Interviewer: Which surface of the target, a VOC domain-containing protein, does this minibinder cover?

Designer: A patch of helices, a neighbouring strand and nearby loops, mixing nonpolar and charged side chains. All structures and shifts in binding here come from computation, not experiment.

Interviewer: The target reads MYDHIGLRVRNLDASVRFYTAALAPLGHILCCKDETSAGLGPKGEPALWLYLDTTSTKGAAHIAFRANDHTAVARFHSEGLKAGGTDNGGAGPRADYGPTYYAAFLIDPDGNNIEAMSQ

The starting binder reads SPNAVVIEDADEGLHIAAIRFREDGKLSAFLVIQDLNGDPPEPREEKTFTTAEEMRAFLREQGLEEYADELVKVLEN

Predicted starting complex, target first:
Amino acid sequence: MYDHIGLRVRNLDASVRFYTAALAPLGHILCCKDETSAGLGPKGEPALWLYLDTTSTKGAAHIAFRANDHTAVARFHSEGLKAGGTDNGGAGPRADYGPTYYAAFLIDPDGNNIEAMSQ
Amino acid sequence: SPNAVVIEDADEGLHIAAIRFREDGKLSAFLVIQDLNGDPPEPREEKTFTTAEEMRAFLREQGLEEYADELVKVLEN
């Protein structure tokens, strides 16, 4: 299990808005933020770190977050779209990944492929 | 002025974040209110405001007026 993941982001406030909105249905909160960084995750467990880097180019990461149920996956998608995300696959079954696999996908402000899934 | 304000009420298990951002040159605030005692935890409210007046009014409707002065700082400079 990973302790934390760091992403370089070109606009910290935009990314904080996106991730706070998209990850809230998964039980994550904005744990801390200053002018150049932010930490998100469960209370007291900031595991996703965003670092401001205005010189960063297009993001190329794929990150999948666990969701408790289909409703959380669907809300991840709808709230992230409202908060500056781009659609990359609506909430639904992904039978080619597994018989109970249910997922949604967003592109974050830097171009990273962000997934929420439950099974 | 702060770029984000976070308020935590441990007794109620409540987490409130206001995040300033700019979209098309407009200053805005994203407000998220989360009840951390849920199973699963879910946001109670997520909403965007462009004025402190609107944000205060919404916080009053939510019974959170005691936190409004601090939270609206993301919009007040």

What happens with N3T, F21Q and F30L together?

Designer: Computed binding goes down sharply, and no reliable pose emerges. In the starting binder, Asn3 only grazes the target, Phe21 rests against the target's Arg17, and Phe30 against its Arg17 and Ala21. This mutant cannot tell us which change is responsible.

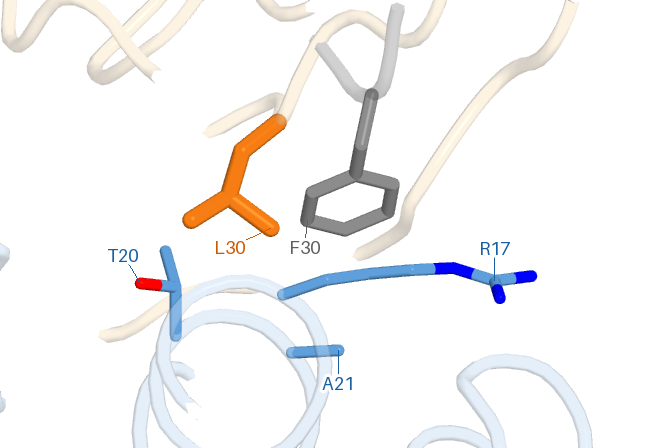
F30L overlaid on the earlier pose near target Arg17, Thr20 and Ala21, with the old side chain gray, the new one orange and target residues blue. Throughout, dashed lines are the polar contacts of just the one model drawn; the description keeps to bonds found in a majority of the models.

Interviewer: And F30L alone?

Designer: It is superior by the score and becomes the current lead. On the binder's third strand, leucine keeps both of the ring's contacts, perhaps fitting the helix more easily. Binder Asn3 also gains a hydrogen bond to target Asp13. The earlier drop therefore probably involves N3T or F21Q.

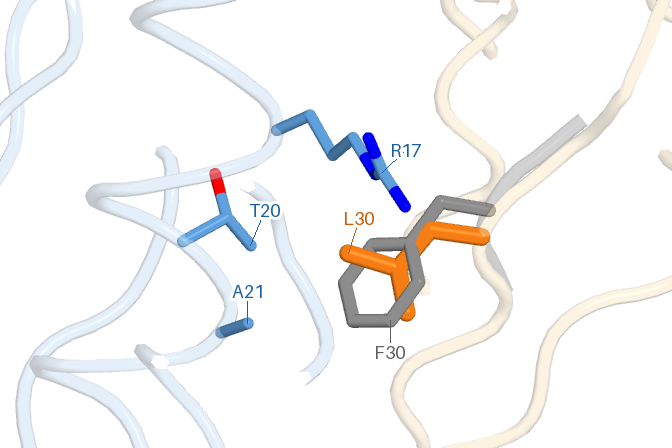
F30L beside target Arg17, Thr20 and Ala21.

Interviewer: What about V6L, on the first strand?

Designer: Computed binding goes up, so we carry it forward. Like valine, leucine lies against the target's Leu30, and its extra reach may bury more of that nonpolar side chain. Binder Ile19 touches the same residue too.

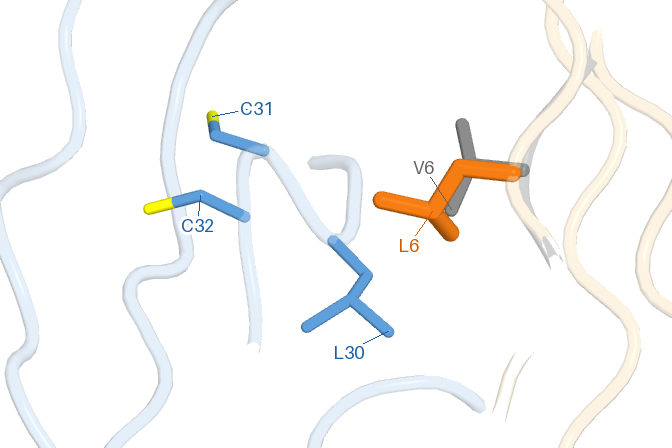
V6L beside target Leu30, Cys31 and Cys32.

Interviewer: And L6K at that position?

Designer: It is far inferior by the score, with no dependable pose. Lysine would put a charge where leucine meets the target's Leu30, which suggests this spot needs a nonpolar partner.

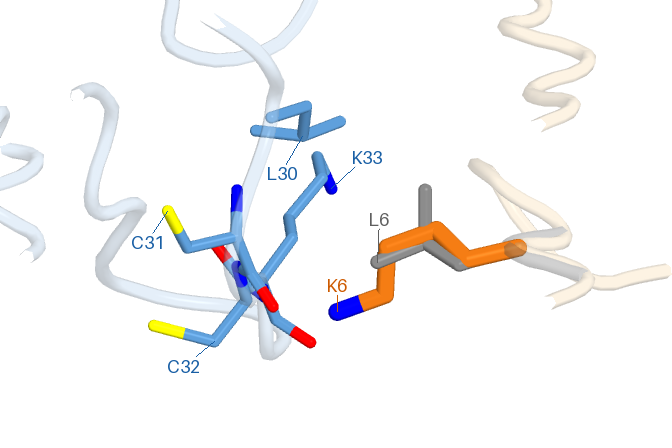
L6K overlaid on the earlier pose near target Leu30, Cys31, Cys32 and Lys33.

Interviewer: How does F21I fare, on the second strand?

Designer: Computed binding falls steeply. Both side chains touch the target's Arg17, so the contacts alone don't explain it. An aromatic ring can lie against arginine's flat, charged end, and isoleucine may be a poor substitute for that.

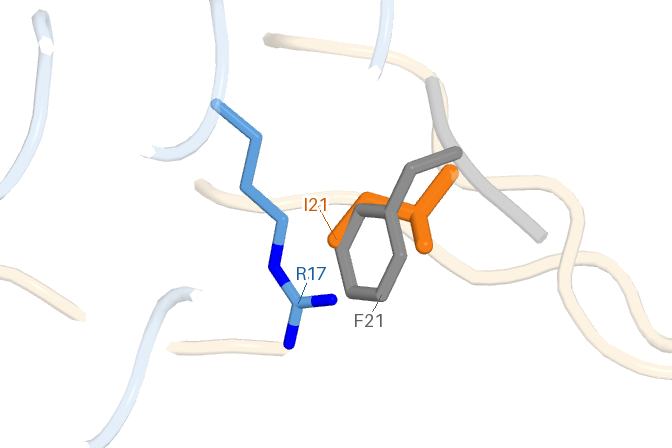
F21I beside target Arg17.

Interviewer: Suppose we combine A4L, A10E and E46I?

Designer: That mutant is superior by the score and takes over as the current lead. Binder Leu4 keeps alanine's contact with target Lys33 and also reaches target Leu30. Glu10, in a binder loop, just brushes target Lys43. On the binder's fourth strand, Ile46 meets target Pro25 and Glu79, removing a negative charge that sat close to that glutamate. Added packing and reduced repulsion are both plausible, but no change is isolated.

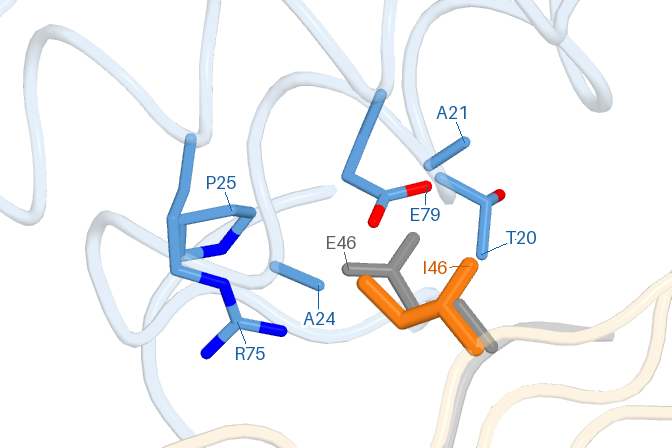
E46I near target Ala21, Pro25 and Glu79.

Interviewer: What do E8N, F21L and P43M do?

Designer: They send computed binding far down and leave the pose uncertain. Binder Glu8 loses the charge behind its salt bridge to target Lys43, the ring facing target Arg17 goes, and methionine replaces the proline against target Ala24 and Pro25. The ring is a suspect, given F21I, but the others may contribute.

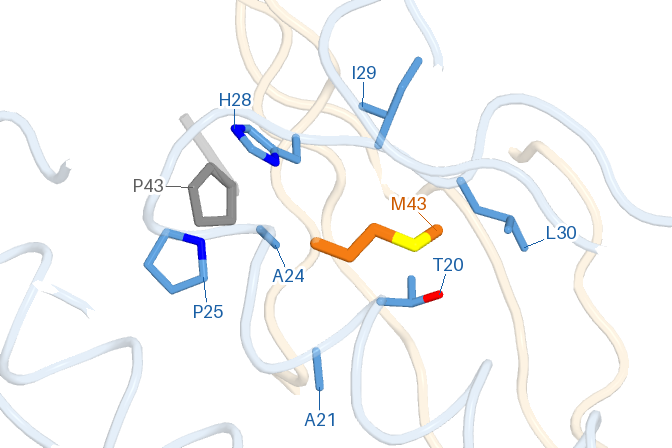
P43M overlaid on the earlier pose near target Ala24 and Pro25.

Interviewer: And H15I with I19T and P43V?

Designer: By the score, that is much inferior. On the binder's second strand, Ile15 cannot make histidine's hydrogen bond to the backbone of target Leu30. Thr19 touches that leucine but gives up isoleucine's contacts with target Val16, Arg17 and Thr20. Binder Val43 retains proline's partners. The second-strand losses seem the likelier cause.

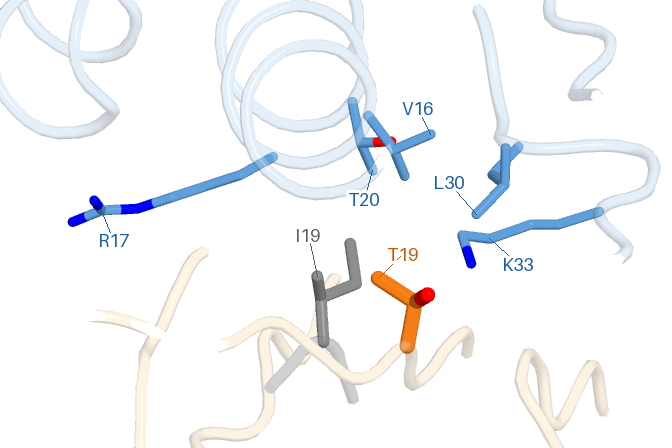
I19T near target Val16, Arg17, Thr20 and Leu30.

Interviewer: How about L30W, Q34I and P40A?

Designer: Computed binding goes down heavily, without a credible pose. Tryptophan may crowd the spot where binder Leu30 meets target Arg17. Isoleucine cannot reproduce binder Gln34's hydrogen bond to the backbone of target His28, and alanine replaces a loop proline touching target Asn68. Any of these could matter.

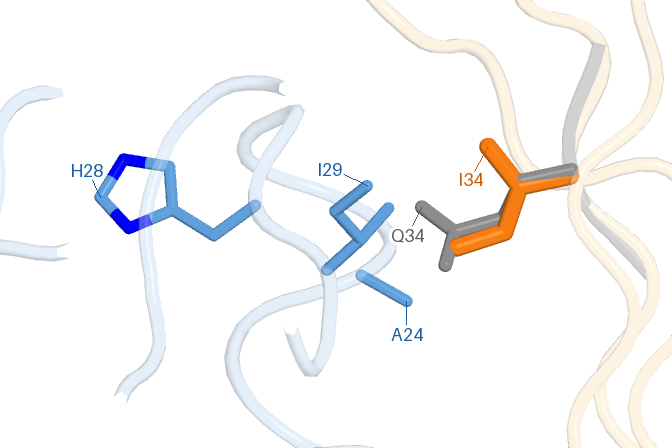
Q34I overlaid on the earlier pose near target Ala24, His28 and Ile29.

Interviewer: What comes of H15F, F21G and Q34Y?

Designer: A mutant far inferior by the score. Binder Phe15 still covers target Ile29 and Leu30 but loses the backbone hydrogen bond. Tyr34 bonds to the backbone of target Gly27 instead of His28. Gly21 hardly reaches target Arg17, and glycine may also loosen the binder's strand. Rings added elsewhere apparently don't compensate.

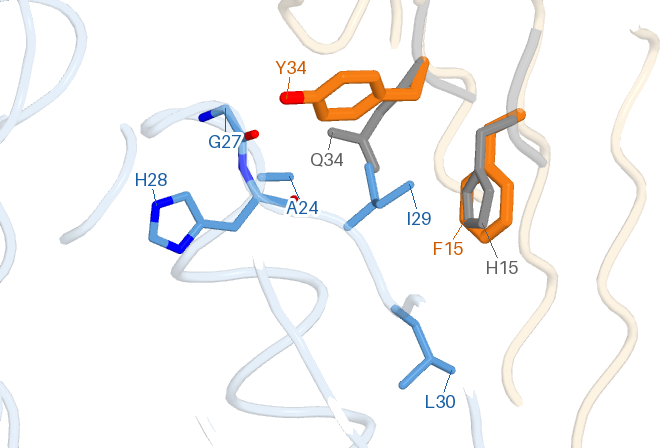
Q34Y and H15F near target Gly27, His28, Ile29 and Leu30.

Interviewer: And the single change E23I?

Designer: Down goes computed binding, by a wide margin. Glu23, on the binder's second strand, forms a salt bridge with target Arg17, whereas isoleucine scarcely touches it. The arginine seems to need that opposite charge.

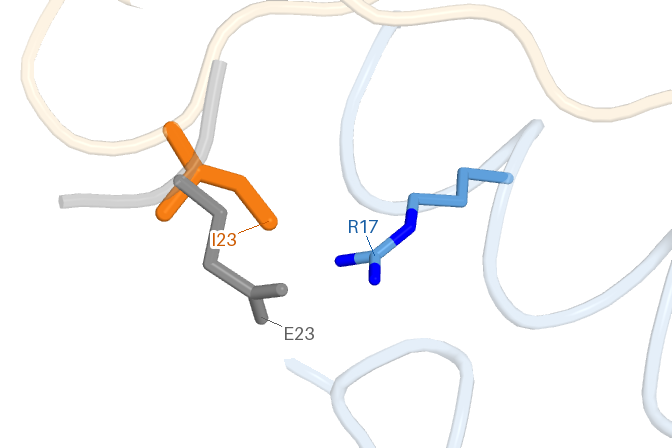
E23I beside target Arg17.

Interviewer: What does P43L give?

Designer: Computed binding goes up, making this the current lead. Leucine keeps proline's contacts with target Ala24 and Pro25, and may cover them better while suiting a strand backbone. Binder Pro40 shifts from target Asn68 to Gly27, and binder Pro41 gains target Ile29. Methionine and valine at position 43 came with other changes, so they can't be ranked against leucine.

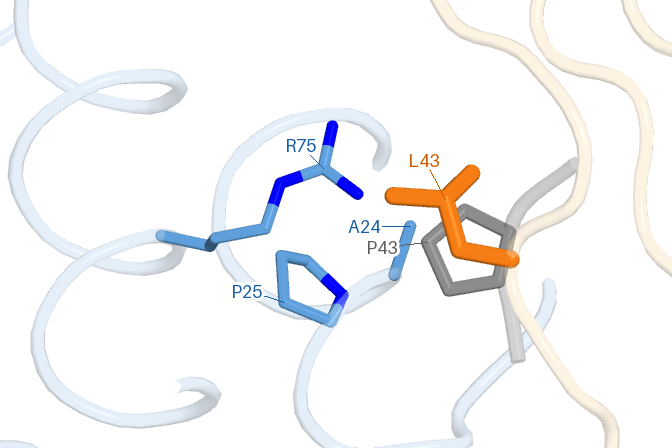
P43L near target Ala24, Pro25 and Arg75.

Interviewer: What about reversing a charge with R22E?

Designer: Computed binding stays about level, and the current lead stands. Although it lies between binder Phe21 and Glu23, this position makes no lasting target contact with either side chain. Neighbours along a strand usually point opposite ways.

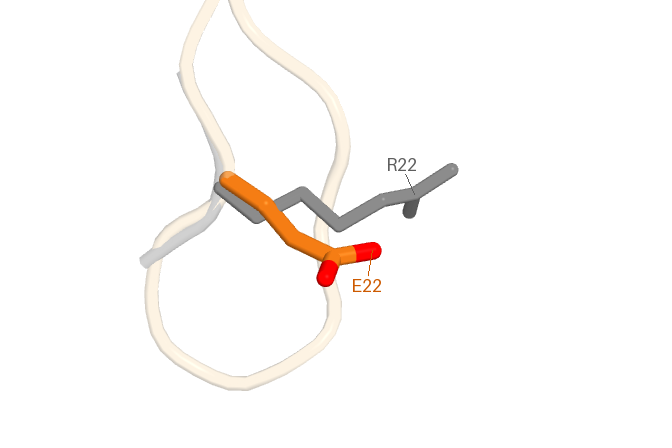
R22E, with no target residue near enough to draw.

Interviewer: And D11E, H15Q and T51S?

Designer: They roughly tie with the current lead by the score and aren't kept. Binder positions 11 and 51 are in loops with no steady target contact. Gln15 loses some packing but preserves the hydrogen bond to target Leu30's backbone. Isoleucine and phenylalanine lacked it, which hints that the bond matters.

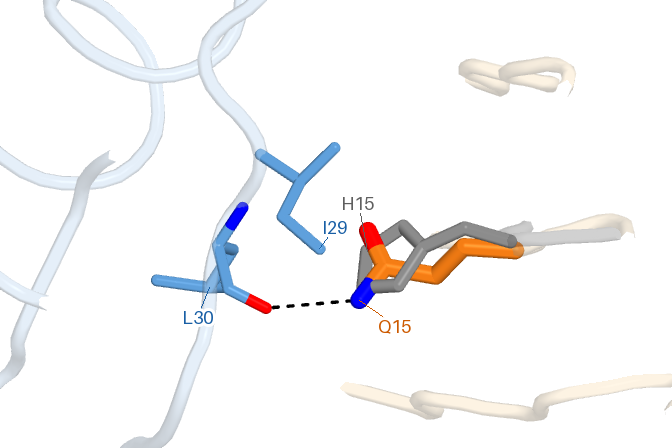
H15Q beside target Ile29 and Leu30.

Interviewer: How do L30R, P41A and I46V turn out?

Designer: Computed binding drops a long way. Binder Leu30 by now only skims target Arg17 and Ala21, and arginine there reaches target Lys82, bringing like charges together. The smaller Ala41 nearly loses target Ile29, and Val46 loses target Ala21. Repulsion and thinner packing could both play a part.

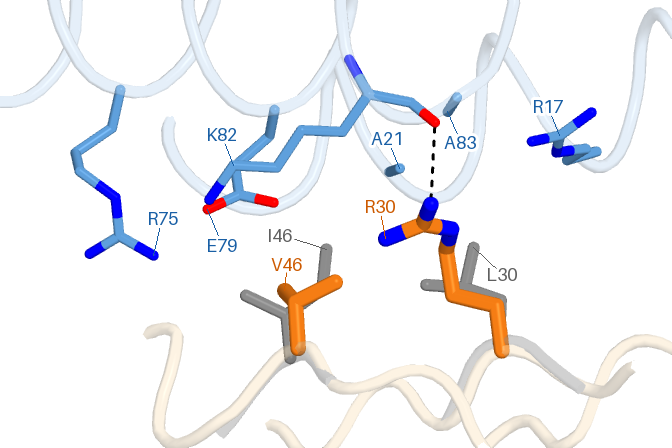
L30R and I46V near target Arg17, Ala21, Glu79 and Lys82.

Interviewer: And E23M, L30Y and I46F?

Designer: That combination is greatly inferior by the score, and no trustworthy pose is found. Methionine cannot keep the salt bridge to target Arg17, a loss that already looks costly in E23I. The two rings might also crowd the area around target Ala21.

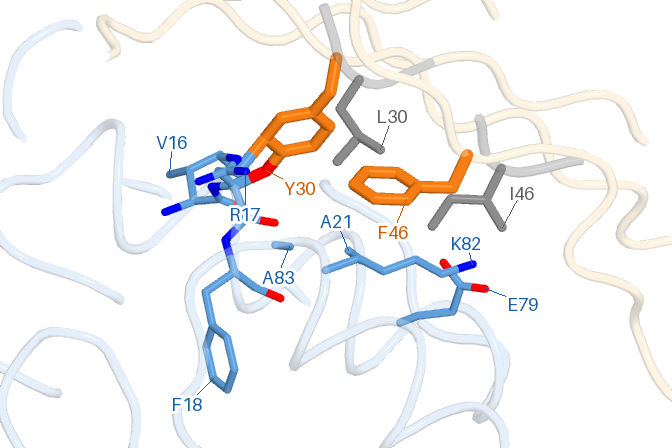
I46F and L30Y overlaid on the earlier pose near target Arg17, Ala21 and Glu79.

Interviewer: Which design comes out best overall?

Designer: The one carrying A4L, V6L, A10E, F30L, P43L and E46I. It is far superior to the start by the score, with a confidently predicted interface in which binder Glu10 joins Glu8 in salt-bridging target Lys43.

Its sequence is SPNLVLIEDEDEGLHIAAIRFREDGKLSALLVIQDLNGDPPELREIKTFTTAEEMRAFLREQGLEEYADELVKVLEN

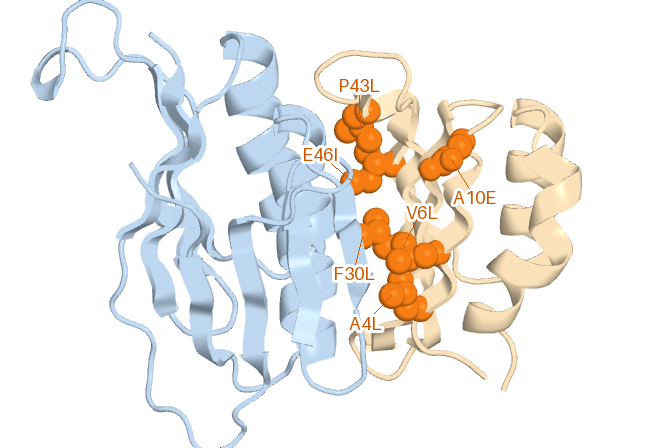
The final complex, with the target pale blue, the binder pale orange and side chains that differ from the start as orange spheres.

Interviewer: So what does this target want from a binder?

Designer: The predictions favor phenylalanine at binder position 21 and glutamate at 23, both meeting target Arg17. They favor leucine at 6 against target Leu30, at 43 against target Ala24 and Pro25, and at 30 in place of phenylalanine.

Less certainly, since these positions change only in groups, they favor leucine at 4, isoleucine at 19 and 46, acidic residues at 8 and 10 near target Lys43, and side chains at 15 and 34 that hydrogen-bond to the target's backbone.

They argue against lysine at binder position 6, losing the ring at 21 or the charge at 23, and probably against bulky or positive residues at 30.